Sequence changes in a minibinder against a DUF4351 domain-containing protein

The target was a DUF4351 domain-containing protein from a Deltaproteobacteria bacterium.

Target sequence: MSLNLKDWQPESEFLRALDARQEAAIEARGYERAFERAFERGFKLGLVQGVQLVVLQMLDQRFGPLPAKVAKRIDRATFAELNIWSARLLDAKTLAEVFQSASRAKSSAK

Starting binder sequence: MSYEELLRIFKPALDFALRYYGPEYAFALIAFFQNLVESSSVFSEDEKREFAEKAKEYSRRIRELVEEALQ

Modelled complex:
Amino acid sequence: MSLNLKDWQPESEFLRALDARQEAAIEARGYERAFERAFERGFKLGLVQGVQLVVLQMLDQRFGPLPAKVAKRIDRATFAELNIWSARLLDAKTLAEVFQSASRAKSSAK
Amino acid sequence: MSYEELLRIFKPALDFALRYYGPEYAFALIAFFQNLVESSSVFSEDEKREFAEKAKEYSRRIRELVEEALQ
Repeated sequence: MSLNLKDWQPESEFLRALDARQEAAIEARGYERAFERAFERGFKLGLVQGVQLVVLQMLDQRFGPLPAKVAKRIDRATFAELNIWSARLLDAKTLAEVFQSASRAKSSAK
Repeated sequence: MSYEELLRIFKPALDFALRYYGPEYAFALIAFFQNLVESSSVFSEDEKREFAEKAKEYSRRIRELVEEALQ
């Protein structure tokens, strides 16, 4: 599927969702700036969770059903780890190669 | 993983982010994929250039829609 913004029609769907959320906040007594700060924190956490799901989907596509241990590893991963592993999974030959330490100061500079 | 396989994951994820989470999440997702594609050795220079151009276009269009909605 091509993401052609004109064919996607983002204005009608995106703006309605944004407007509905803003109206709900106003009707719920005009949420404070504390709500906005909590939303920003939740957004950052949601990005990590979203990337976790993307990485799991890519791993499953390449290597088939994943051991529960791998799913738990991804579930607790930091964003930095997810970046490293996603780059490796594109051309790794095995699932183990995705998670091997590649560049650590006490090992040889690889 | 092929470029086409990557796009089959990226495009639905971006569409979902825009529909249900908002523009900041969508921008962050674009940035994640752009870095992944650009740092990769498995995609051709033409594929990297194509993705970079698409990422710029998506980001620009999302910003324009947000700006219109705020007027």

All structures were modelled, and every binding outcome is a prediction drawn from them rather than a measurement.

Candidate 1. The changes were A to S at position 13 and F to W at position 32, in a starting binder with no reliable placement on the target. Their predicted effect on binding was strongly favorable. S13 hydrogen-bonded to target Q57, while W32 lay against target V51, V54, F79 and S86 and hydrogen-bonded to N83. Both side chains added a hydrogen-bonding group, which may have fixed the orientation, although their contributions were not separated. This candidate became the reference.

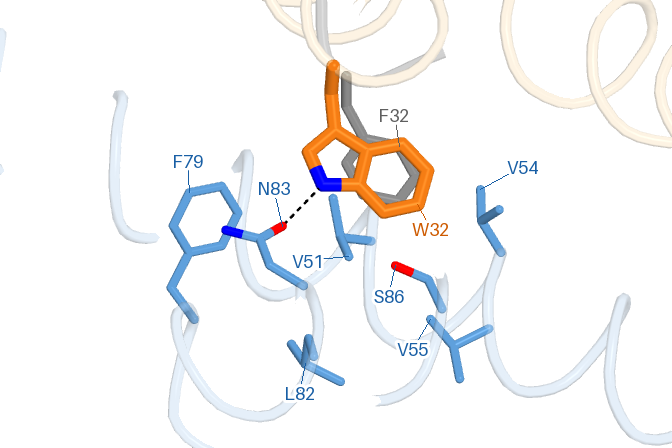
F to W at position 32 near target V51, V54, F79, N83 and S86, with the old side chain gray, the new one orange and target residues blue. These views use one predicted model apiece and draw its polar contacts as dashes; the description keeps to bonds found in a majority of the models.

Candidate 2. The changes were Y to R at position 25 and R to Y at position 61. Y25 had rested on target G46 and hydrogen-bonded to the backbone of G46 and G50; binder R61 had no persistent contact. Following these changes, the binder was expected to bind about as tightly as the reference, which was retained. R25 kept only the G46 packing, and Y61 made no lasting contact. The pose moved, and new packing by binder Y21 and L29 may have offset the lost hydrogen bonds.

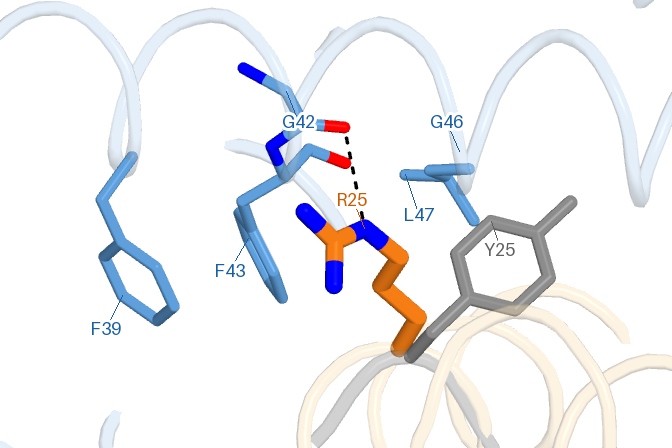
Y to R at position 25 near target F43 and G46, with the old binder overlaid on the new pose.

Candidate 3. This combined I to N at position 9, F to M at position 43 and R to V at position 61. I9 had packed against target Q57, M58 and Q61, binder F43 against target L90, and binder R61 against nothing consistently. The combination was predicted to worsen binding greatly and was dropped. No reliable pose emerged. A polar asparagine at a greasy contact and the loss of an aromatic ring were both plausible causes.

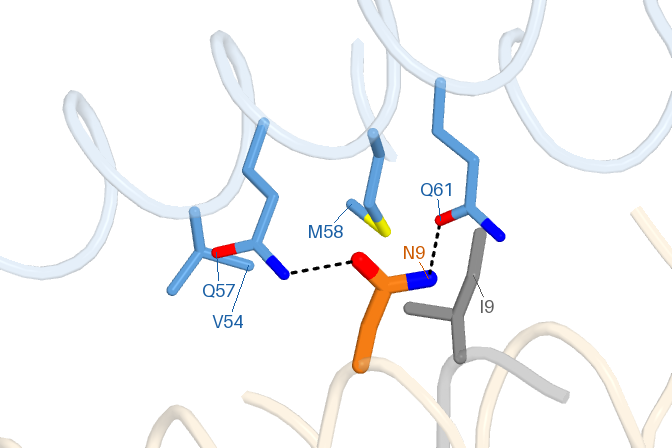
I to N at position 9 near target V54, Q57, M58 and Q61.

Candidate 4. The changes were L to A at position 6, which had grazed target M58, and L to F at position 65, which had contacted target L5. The variant bound about the same in the model, so the reference stood. In a shifted pose, A6 still grazed target M58 and F65 met target W8, apparently trading one hydrophobic contact for another.

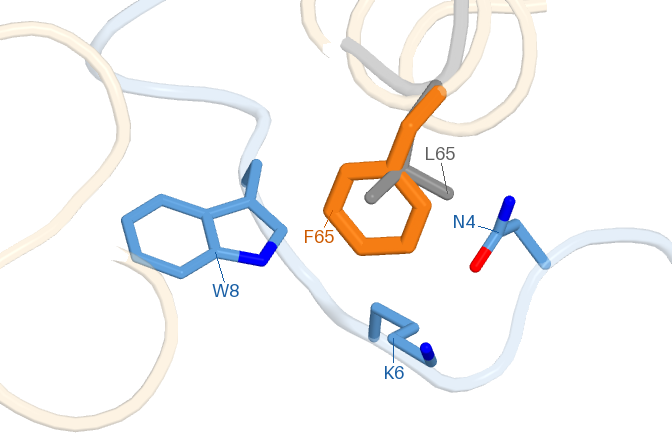
L to F at position 65 near target N4, K6 and W8, with the old binder overlaid on the new pose.

Candidate 5. The changes were R to Y at position 19, which lacked a stable contact, and E to I at position 24, which had brushed target F43. The computed effect on binding was neutral, and neither was kept. Y19 stayed out of the interface, while I24 packed against target F39 and F43. That gain may have been cancelled as the pose moved, separating binder A28 from target L47 and binder F33 from target M58.

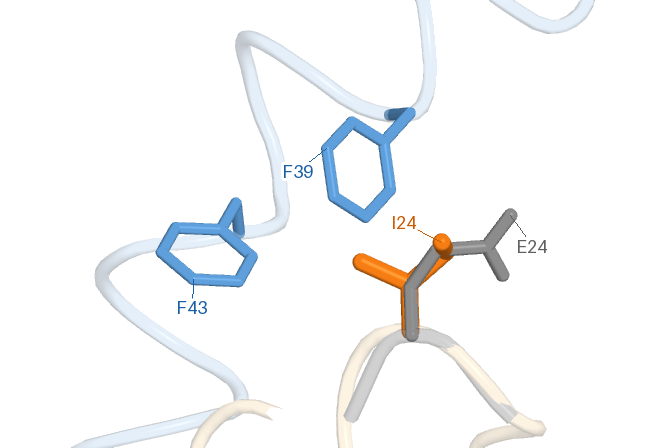
E to I at position 24 near target F39 and F43, with the old binder overlaid on the new pose.

Candidate 6. This combined L to F at position 18, W to M at position 32 and V to M at position 42. L18 had contacted target L5, V42 target L90 and D91, and W32 the target patch around V51, F79 and N83. Following these changes, the binder was expected to bind far less tightly, and they were discarded. It had no dependable pose. Methionine lacks the broad ring and NH donor of tryptophan, making position 32 a likely but unisolated cause.

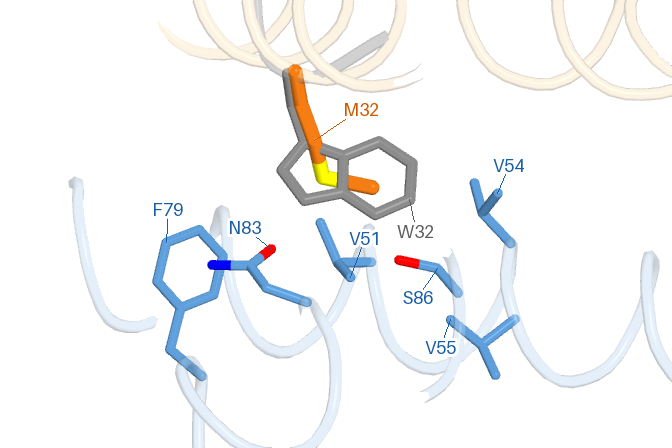
W to M at position 32 near target V51, V54, F79 and N83, with the variant overlaid on the earlier pose.

Candidate 7. The changes were P to N at position 12, Y to H at position 21 and F to M at position 33. P12 had no regular contact, Y21 had grazed target Q49, and F33 had packed against target V54 and M58. The set was predicted to improve binding greatly and became the reference. N12 lightly touched target Q57, H21 lightly touched target G46 and Q49, and M33 retained target V54, which binder I9 also reached in the shifted pose. These modest contacts did not explain the gain. Removing a proline may have steadied the first helix.

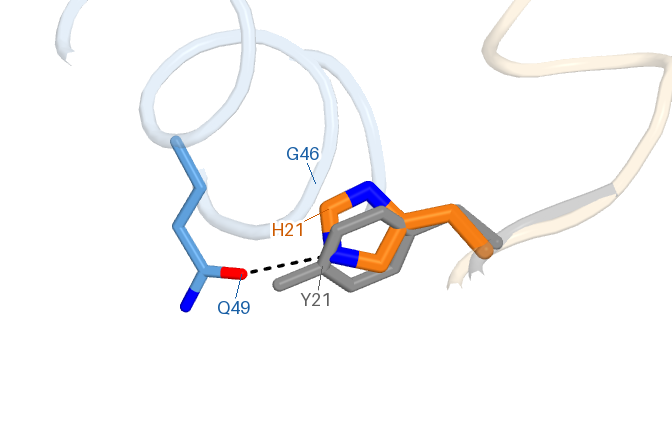
Y to H at position 21 near target G46 and Q49, with the old binder overlaid on the new pose.

Candidate 8. The changes were R to H at position 61 and L to E at position 65, neither of which held a contact in the reference. The variant's modelled binding was about the same, and it was not adopted. The pose moved, but neither new residue engaged the target, suggesting that these third-helix positions mattered little.

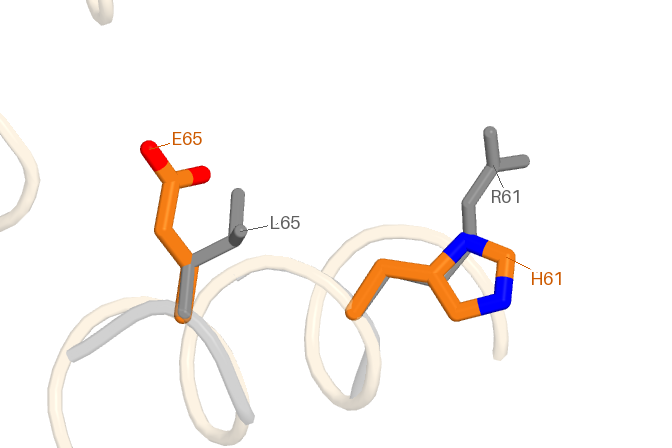
R to H at position 61 and L to E at position 65, with the old binder overlaid on the new pose and no target residue near enough to draw.

Candidate 9. This combined I to L at position 9, L to F at position 18 and A to V at position 69. I9 had packed against target V54, Q57 and M58, while L18 and A69 had grazed target W8 and R21, respectively. The predicted effect on binding was severely detrimental, and the reference stood. L9 lost target V54, F18 met target L3, and V69 met target L5 and W8. As the pose shifted, binder M1 lost target R62 and binder E5 lost target Q61. The new peripheral contacts apparently could not compensate for a loosened first helix.

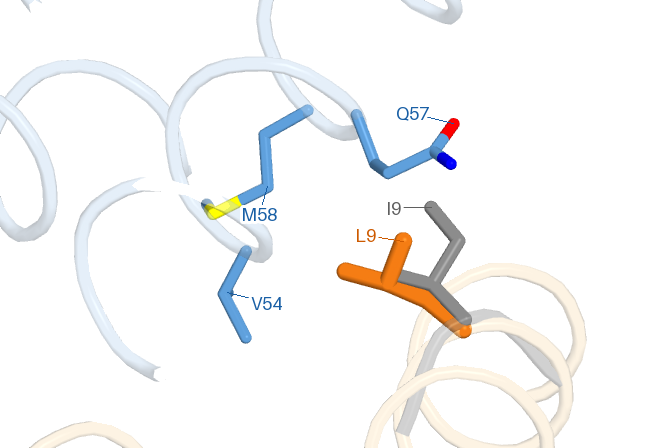
I to L at position 9 near target V54, Q57 and M58, with the old binder overlaid on the new pose.

Candidate 10. The single change was L to N at position 29, which had lightly touched target L47, G50, V51 and V54. Following it, the binder was expected to bind less tightly, so leucine was kept. N29 grazed only target G50 and V54, and in the altered pose the hydrogen bond to target Q57 passed from binder S13 to N12. An amide probably suited this nonpolar surface poorly.

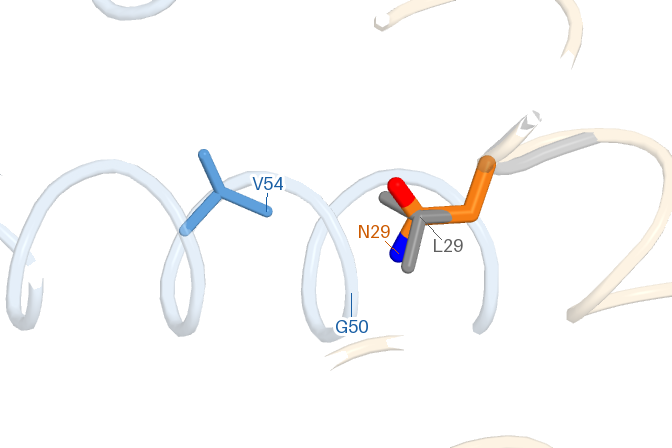
L to N at position 29 near target G50 and V54, with the old binder overlaid on the new pose.

Candidate 11. The single change was Y to V at position 25, which had rested on target G42 and G46. It was predicted to improve binding and gave the new reference. V25 packed against target F43 and G46, and the pose adjusted to bring binder L6 onto target L90 and binder L29 onto target V51. Glycines leave the target helix flat here, so a compact side chain may have seated better than the longer tyrosine or arginine.

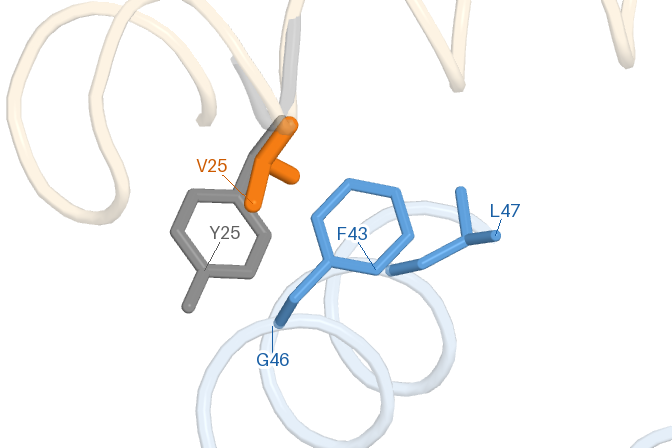
Y to V at position 25 near target F43, G46 and L47, with the old binder overlaid on the new pose.

Candidate 12. The changes were D to S at position 15, A to T at position 17 and E to R at position 50, all without persistent contacts. The variant was computed to bind about the same and was set aside. Of the three, only T17 reached the target, grazing G50. Binder S13 switched its hydrogen bond from target Q57 to the G50 backbone, while the binder I9 backbone bonded to Q57, in what appeared to be an even exchange.

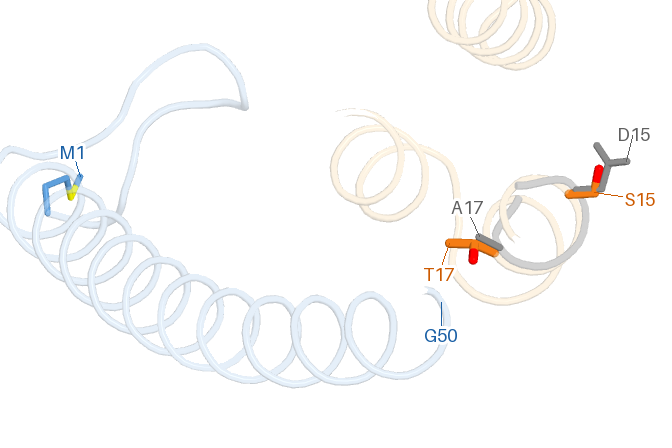
D to S at position 15 and A to T at position 17 near target M1 and G50.

Candidate 13. This combined L to M at position 6, A to F at position 28 and L to V at position 36. L6 had contacted target M58 and L90, A28 target F43 and L47, and L36 target S86, A87 and L90. The predicted effect on binding was detrimental, and none was kept. M6 retained only target M58, V36 retained only target L90, and F28 exchanged target F43 for F79. The pose shifted, breaking hydrogen bonds from binder M1 to target L90 and from binder R8 to target Q61. Added bulk at 28 or shorter reach at 36 could have been responsible.

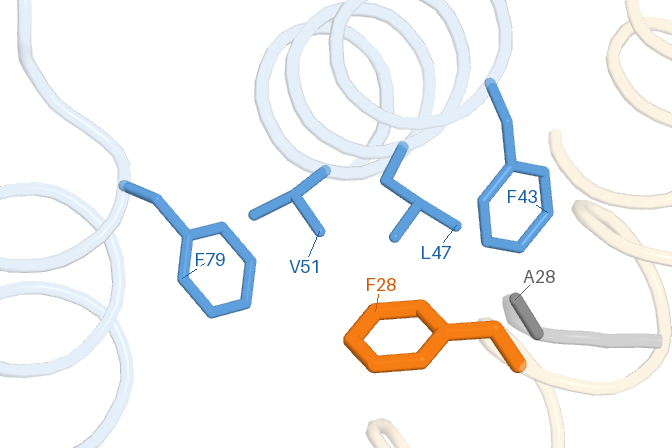
A to F at position 28 near target F43, L47, V51 and F79.

Candidate 14. The single change was E to V at position 24, which had packed against target F43. Following it, the binder was expected to bind as tightly as the reference, which remained. V24 kept that contact, while binder L6 lost target L90. As with isoleucine earlier, extra hydrophobicity here seemed to offer no net benefit.

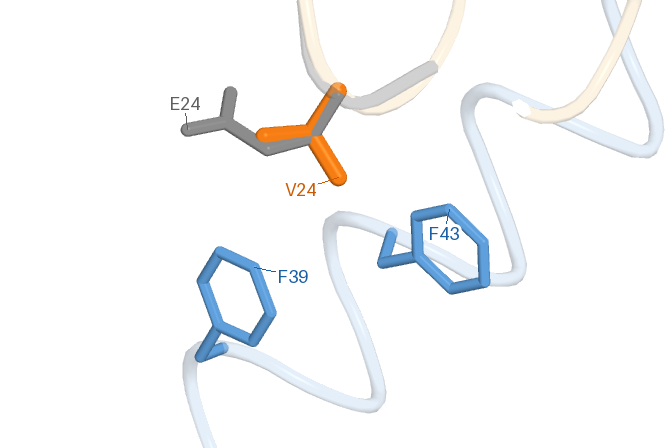
E to V at position 24 near target F39 and F43.

Candidate 15. The changes were F to I at position 16, which had contacted target L53, and K to G at position 56, which had no stable contact. The pair was predicted to leave binding about unchanged and was not carried forward. I16 still covered target L53 and G56 stayed clear, suggesting that position 16 did not require a ring.

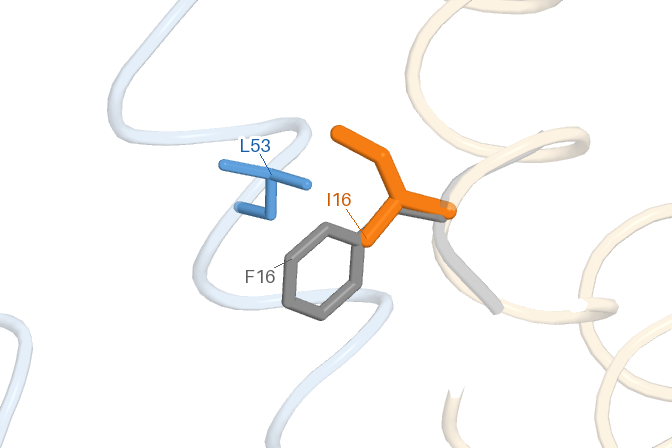
F to I at position 16 beside target L53.

Candidate 16. This combined I to F at position 9, L to A at position 29 and L to H at position 65. I9 had packed against target V54, Q57 and M58, L29 against target G50 and V51, and L65 only faintly against target L5. The variant was predicted to bind far worse and was rejected. No credible pose was obtained. Crowding at 9 and lost packing at 29 were likelier causes than position 65, which had tolerated other residues.

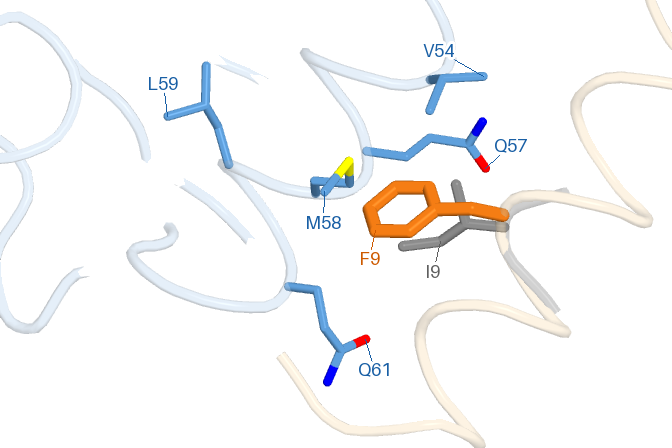
I to F at position 9 near target V54, Q57, M58 and Q61, with the variant overlaid on the earlier pose.

The best design was candidate 11, which carried binder N12, S13, H21, V25, W32 and M33. It had a confidently modelled interface and was predicted to bind far better than the start.

Final binder sequence: MSYEELLRIFKNSLDFALRYHGPEVAFALIAWMQNLVESSSVFSEDEKREFAEKAKEYSRRIRELVEEALQ

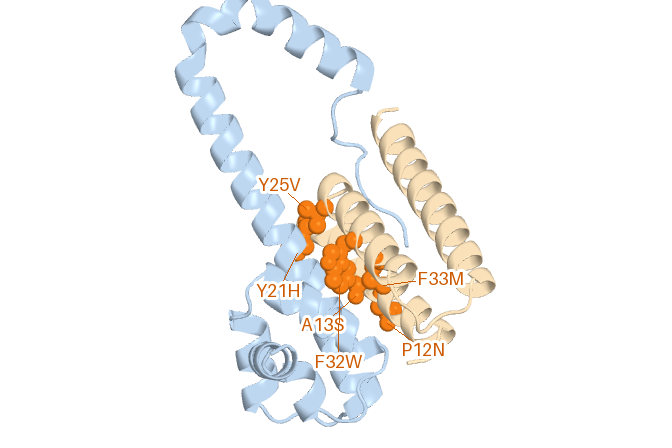
The final complex, with the target pale blue, the binder pale orange and side chains differing from the start as orange spheres.

The predictions favored hydrophobic coverage of the target's helical face, flanked by hydrogen bonds. On the binder's second helix, this meant compact V25 and A28 near target F43, G46 and L47, nonpolar L29 on target G50 and V51, and W32 spanning target V51, V54 and F79 while bonding to N83. Binder M1, L6, L36, V42 and F43 surrounded target L90. On the first helix, I9 covered target V54, Q57 and M58, and position 16 accepted either hydrophobic residue tested against target L53. Polar binder residues met the target's glutamines: E5 and R8 at Q61, S13 at Q57 and H21 at Q49.

The predictions argued against asparagine at binder position 29 and preferred valine to tyrosine at 25. Replacing I9 or W32, or enlarging A28, also accompanied weaker predicted binding, though only alongside other changes. Little was gained by varying position 24 or the third helix.